User: The target is protein FliT from Methylomagnum ishizawai.

Target sequence: MSELRSQAETVLALSRRLLALATQGAWAGIAEAERRRTEALSQLFLIDLSDPEDRRFLTDTVENILALDAQTVALVEQERDQAAGQLRQIQLGRQGKNAYLAVRDESSY

Starting nanobody: EVQLVESGGGLVQPGGSLRLSCTASGMSSGPNVMGWYRQAPGNQRELAATIDTDGFIYYADSVKGRFTISRDKNTVYLQMNSLKPEDTAVYYCHLFIIRVLSPSKDYWGQGTQVTVSS

In silico complex, binder last:
């Protein structure tokens, strides 16, 4: 009982830490926190779950982890998309200017 | 309604010290991150330091070793030592409330001016 709850809280705390690090853009810290969380998860899975109440508790815990992870993933993808978009804006700025000039010249006819 | 009240800014000579504080009110209990961002004229706002309810602390490289962040419940403090002219900026308190069943939210203070000049 207390072992399950203690280990579940460890995983949840690391999941909250991942979200905070993603918000801060602290990418090196994310890798370390994810390694620690992977270890904590393996310890969690070793706990005996014969008691149905323990299984229900673990299910609820996993749902909370997944909800936090969804937010973390969204932030990581947003940052990746922002960086890619900035590069595309530089390239599209040059290409768009060239395309605009070409269309303008054709429309003059 | 969540409110952030900042204090502690001012004018100081190079090598001097200041202590900023920020109190969050109108928030429920729960996991969150409080911290400080700063913005110098002509620059983008940048992270300086954060501390979360789980005790995790983060410092930007530019302030590490000179700034110390601490927290007492809903009040966050930034002790700024060995101040340099390049630390001159508006310092903003930031609160990030972690929510599981709904999207997490962030809040910003109004900012407090820190000026480091001879």
């Amino acid at each position: 009982m207390s072992e399950l709850r203690s280990q579940a809280e460890t995983v949840l705390a690391l999941s909250r830490r991942l979200l905070a690090l993603a918000t801060q853009g602290a990418w090196a810290g994310i890798a370390e926190a994810e390694r620690r969380r992977t270890e904590a998860l393996s310890q969690l899975f070793l706990i005996d779950l014969s008691d149905p109440e323990d299984r229900r508790f673990l299910t609820d815990t996993v749902e909370n982890i997944l909800a936090l992870d969804a937010q973390t993933v969204a932030l990581v993808e947003q940052e990746r998309d922002q960086a890619a978009g900035q590069l595309r804006q530089i390239q599209l700025g040059r290409q768009g200017k060239n395309a605009y000039l070409a269309v303008r010249d054709e429309s003059s006819y | 309604e969540v409110q952030l009240v900042e204090s502690g800014g001012g004018l100081v000579q190079p090598g001097g010290s200041l202590r900023l504080s920020c109190t969050a009110s109108g928030m429920s209990s729960g996991p969150n991150v409080m911290g400080w961002y700063r913005q110098a004229p002509g620059n983008q706002r940048e992270l300086a330091a954060t501390i979360d309810t789980d005790g995790f602390i983060y410092y930007a490289d530019s302030v590490k070793g000179r700034f110390t962040i601490s927290r007492d419940k809903n009040t966050v403090y930034l002790q700024m030592n060995s101040l340099k002219p390049e630390d001159t900026a508006v310092y903003y308190c930031h609160l990030f409330i972690i929510r599981v069943l709904s999207p997490s939210k962030d809040y910003w203070g109004q900012g407090t001016q820190v000026t480091v000049s001879s």

Model: The structures and binding outcomes here are all predictions, with no measured affinities behind them.

User: Numbering each chain sequentially, what does P31H in the binder's CDR1 do?

Model: The predicted effect is positive. Proline only rests against target R16, while histidine keeps that contact and adds a hydrogen bond to it, which probably explains the gain. This design becomes the baseline.

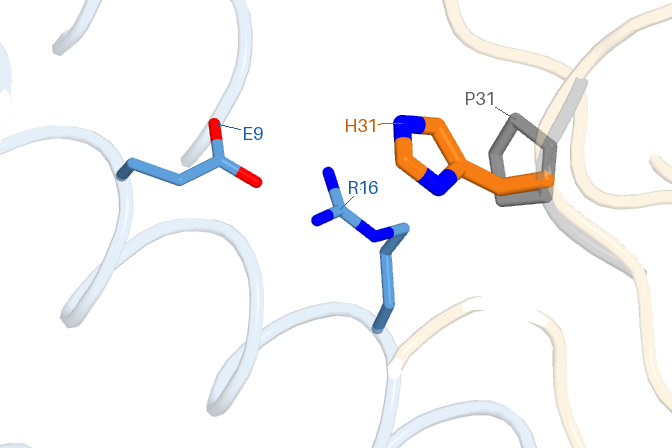
P31H beside target E9 and R16, with the old side chain gray, the new one orange and target residues blue. Throughout, dashed lines are the polar contacts of just the one model drawn; the discussion ignores those that don't recur across predictions.

User: What about S104T in CDR3?

Model: The modelled interface deteriorates sharply. Serine hydrogen-bonds to target Q71 through both backbone and side chain, whereas threonine keeps only the backbone bond. That loss may contribute, and S104 stays.

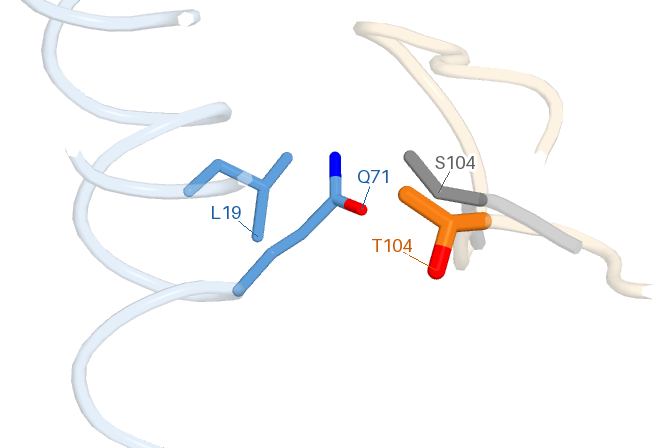
S104T with target L19 and Q71.

User: And F56G in CDR2?

Model: The predicted effect is strongly negative. The phenylalanine ring lies against target R17, which glycine hardly reaches. Binder I57 gains a backbone hydrogen bond to R17, apparently too little to replace the ring's packing.

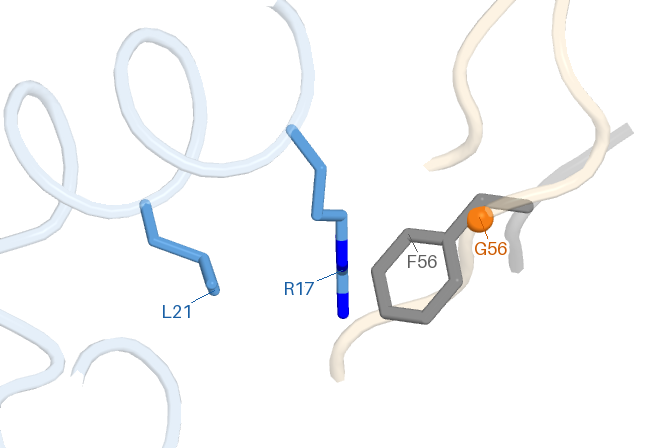
F56G with target R17 and L21.

User: How does V33I in CDR1 fare?

Model: The modelled interface deteriorates. Valine only grazes target A20 and Q24, and the larger isoleucine settles against A20. That added contact does not explain the decline.

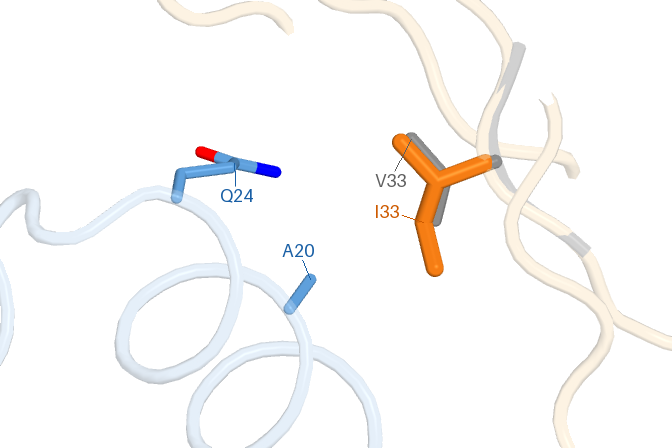
V33I with target A20 and Q24.

User: Suppose V33S comes with L101Y in CDR3?

Model: The modelled interface improves. Serine hydrogen-bonds to target Q24. Where leucine has no stable contact, tyrosine hydrogen-bonds to target N64 and leans on A67. Binder F56 also reaches target L14, and binder V100 gains a backbone hydrogen bond to target Q71. Hydroxyl groups plausibly suit the amides of Q24 and N64, though this design cannot divide the credit. Both changes enter the baseline.

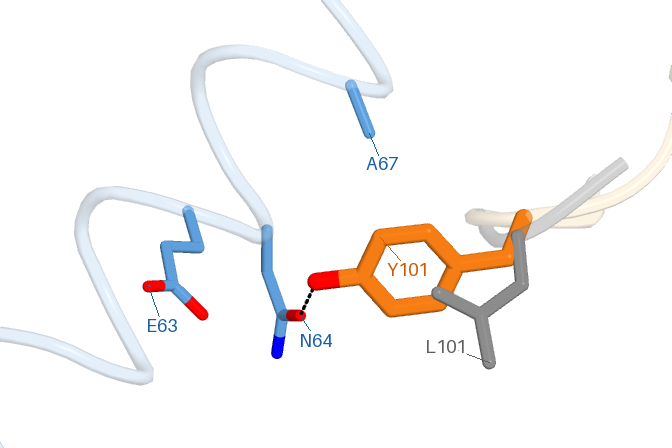
L101Y with target E63, N64 and A67.

User: What does S104T do on this baseline?

Model: Its predicted effect is negative. Threonine again keeps only the backbone bond to target Q71, though it now touches target L19. Binder S102 gains a backbone hydrogen bond to Q71, binder F96 trades target L19 for Q24, and binder V100 loses target L68. The losses seem to outweigh the gains.

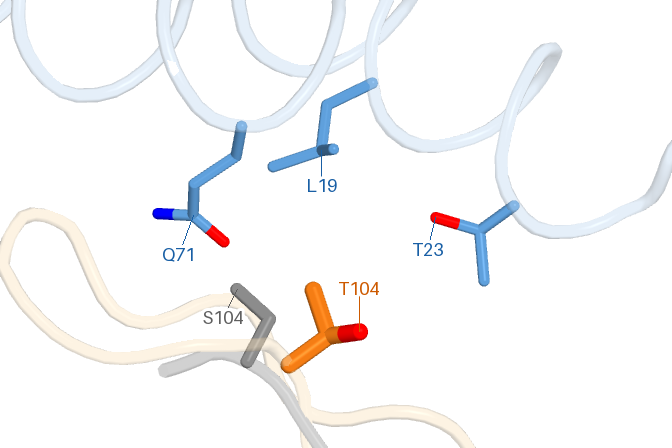
S104T with target L19, T23 and Q71.

User: How about D54Y and F56Y together in CDR2?

Model: The predicted effect is strongly negative. In the baseline, binder D54 forms a salt bridge with target R16, and binder F56 covers target A13, L14 and R17. With both tyrosines the binder cannot be placed reliably, so there are no new contacts to interpret or to single out either change.

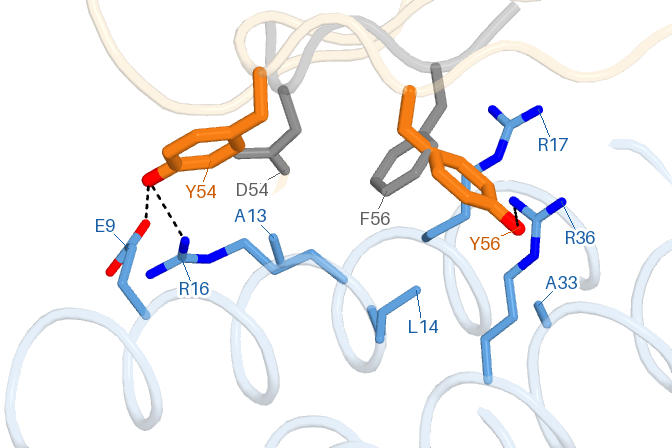
D54Y and F56Y with target residues including E9, A13, L14, R16 and R17.

User: And Y101F with S104T?

Model: The modelled interface deteriorates. Phenylalanine lies along target E63, N64 and A67 but lacks the hydroxyl that bonds to N64. Threonine again exchanges the side-chain bond to target Q71 for contact with L19, while binder S102's backbone bonds to Q71. S104T alone is already unfavorable here, so the role of Y101F is unclear.

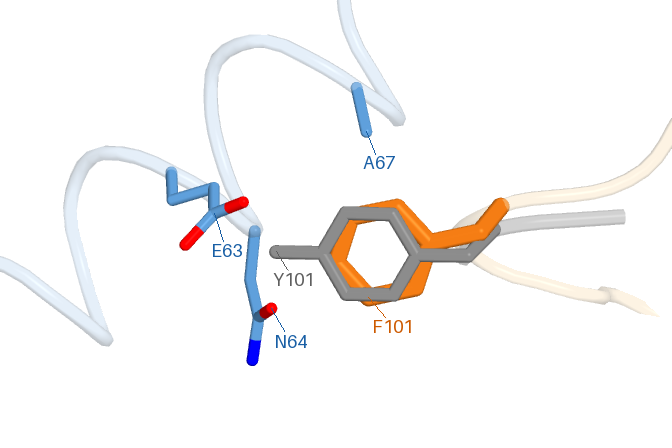
Y101F with target E63, N64 and A67.

User: What if S104T is paired with F96L, also in CDR3?

Model: The modelled interface improves. Phenylalanine contacts target L19, A20 and T23, while leucine covers A20, T23 and Q24. Threonine takes up L19 and keeps the backbone bond to target Q71, which binder S102's backbone also bonds. Binder L47 and Y58 gain target A26 and L21 respectively, although binder T50 loses its hydrogen bond to Q24.

The smaller leucine may leave room for threonine near L19, but no design tests F96L alone. Both changes carry forward.

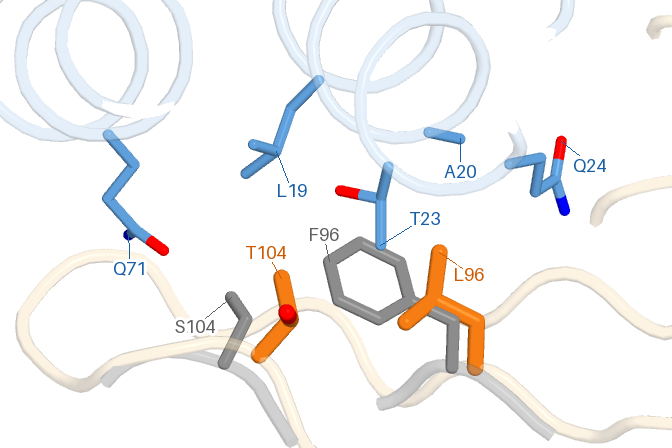
F96L and S104T with target L19, A20, T23, Q24 and Q71.

User: What happens with D54Y and Y101K?

Model: The predicted effect is negative. Y54 removes a negative charge near target E9 and hydrogen-bonds to E9 and R16, but gives up the R16 salt bridge. K101 forms a salt bridge with target E63 while abandoning N64 and A67. Either trade could be responsible.

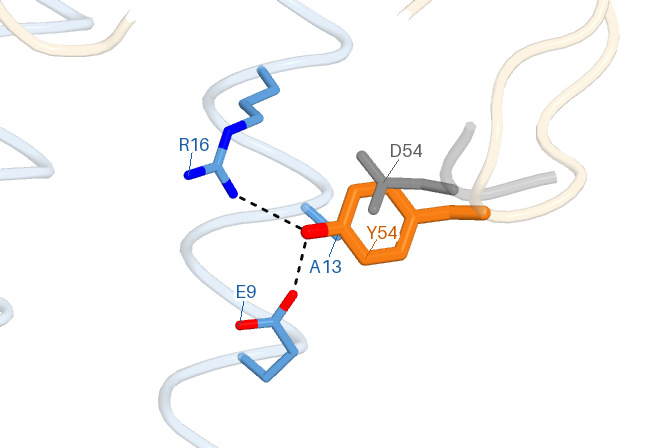
D54Y with target E9, A13 and R16.

User: And L96D with V100T in CDR3?

Model: The modelled interface deteriorates badly. Aspartate scarcely meets target A20, T23 and Q24, where leucine fits closely. T100 retains target N64 and the backbone bond to Q71 but loses L68. Both changes put polar groups where nonpolar side chains pack, which probably costs hydration with little in return.

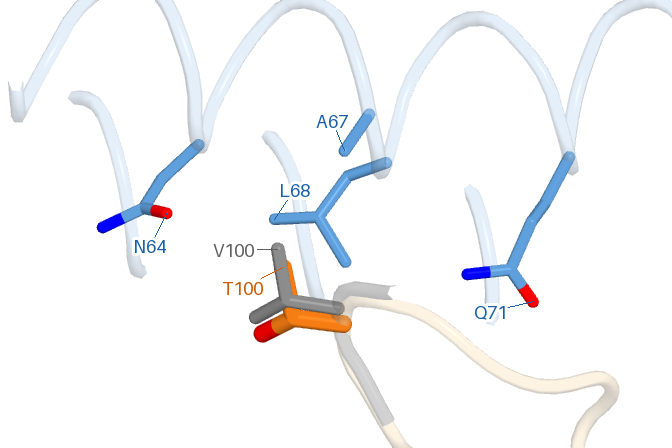
V100T with target N64, A67, L68 and Q71.

User: What does S33R do?

Model: Its predicted effect is negative. Arginine still hydrogen-bonds to target Q24 but brings positive charge near target R17. Binder Y37 loses its hydrogen bond to the Q24 backbone, and binder L47 and T50 lose contact with target A26 and Q24 respectively. Both bulk and repulsion may play a part.

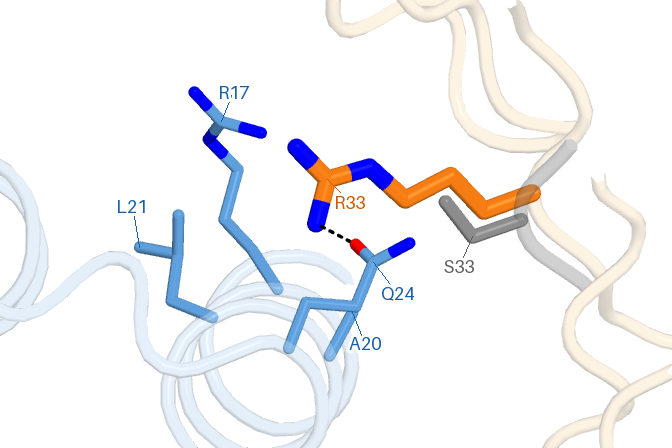
S33R with target R17, A20, L21 and Q24.

User: How does F56S fare?

Model: The modelled interface deteriorates. Serine keeps target R17 but not A13 or L14, and binder D54 loses A13 and its salt bridge to target R16. A new salt bridge from binder D52 to R17 and contact between binder Y58 and target G29 apparently cannot compensate. As with glycine, the ring seems to be missed.

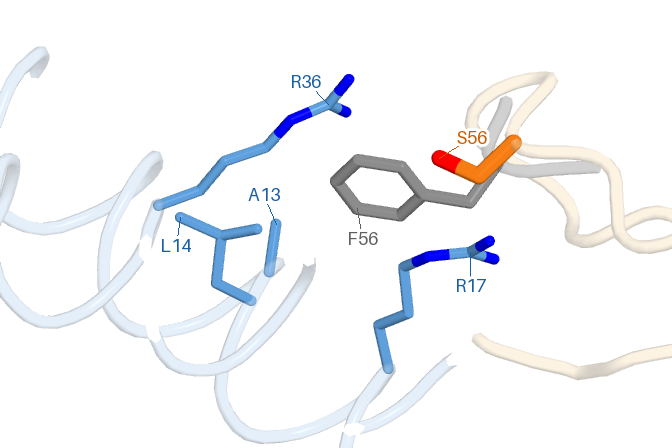
F56S with target A13, L14, R17 and R36.

User: What about S33F with L96V?

Model: The predicted effect is strongly negative. F33 meets target A20 but forfeits the hydrogen bond to Q24, and the shorter V96 holds only target T23. Binder F56 also loses target A13 and L14, though binder T50 regains its bond to Q24. Poorer packing along this helix is a plausible cause, with neither change isolated.

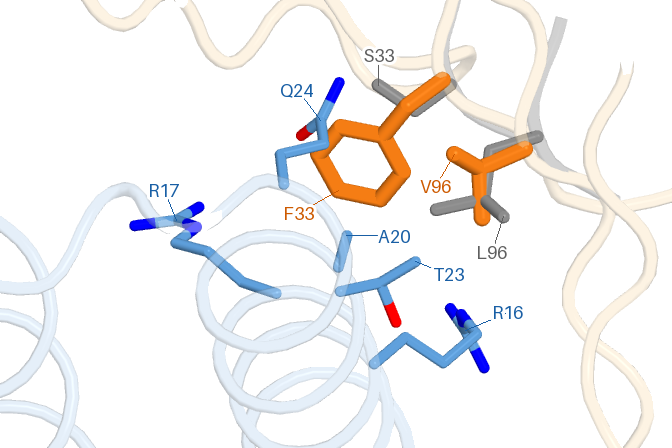
S33F and L96V with target R16, R17, A20, T23 and Q24.

User: And S33L alone?

Model: The modelled interface deteriorates. Leucine touches target Q24 without serine's hydrogen bond, and binder Y37, L47 and T50 lose the same contacts as with arginine. Since leucine is uncharged, size looks like the shared problem.

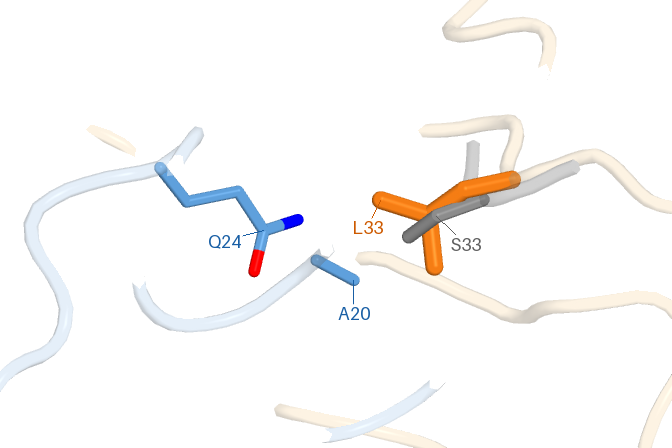
S33L with target A20 and Q24.

User: What does Y101T do?

Model: The predicted effect is negative. Tyrosine reaches target N64 and A67, whereas threonine, probably too short, makes no lasting contact. Farther away, binder D54 and F56 lose target A13, and F56 also loses target L14.

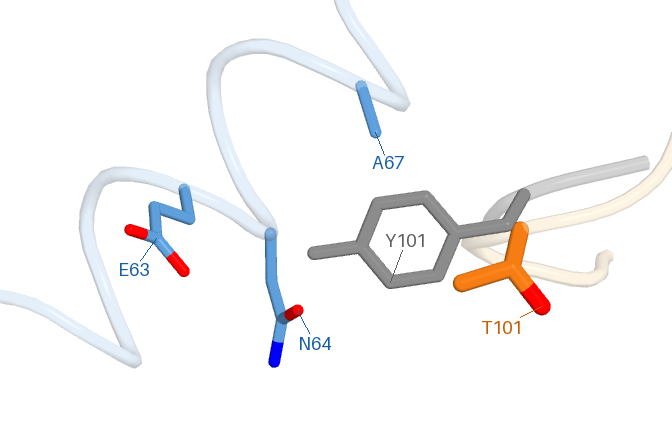
Y101T with target E63, N64 and A67.

User: Which design comes out best overall?

Model: The baseline carrying P31H, V33S, F96L, L101Y and S104T. Its modelled interface improves greatly on the start and is predicted with confidence.

Its sequence: EVQLVESGGGLVQPGGSLRLSCTASGMSSGHNSMGWYRQAPGNQRELAATIDTDGFIYYADSVKGRFTISRDKNTVYLQMNSLKPEDTAVYYCHLLIIRVYSPTKDYWGQGTQVTVSS

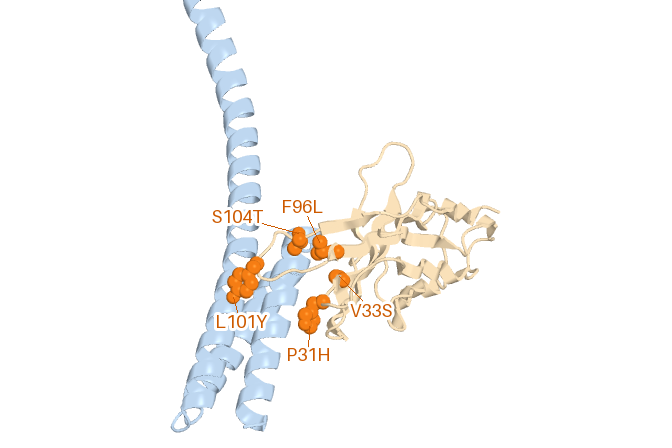
The whole final complex, with the target pale blue, the binder pale orange and side chains that differ from the start as orange spheres.

User: What does this target want from a binder?

Model: Around target R16, the predictions favor a hydrogen-bonding H31 and an acidic D54, with the binder's F56 ring covering target A13, L14 and R17. Near target A20, T23 and Q24, they favor a small polar S33 and a nonpolar L96, supported by binder Y37, L47, T50 and Y58.

On the other helix, they favor a nonpolar V100 against target L68, a long hydrogen-bonding Y101 reaching target N64 and A67, and CDR3 backbone bonds to target Q71. Binder T104 is favored only alongside L96.

The predictions argue against bulk at binder position 33, removing the ring at 56 and shortening 101. Less certainly, because those changes come in pairs, they also disfavor tyrosine at 54, aspartate or valine at 96 and threonine at 100.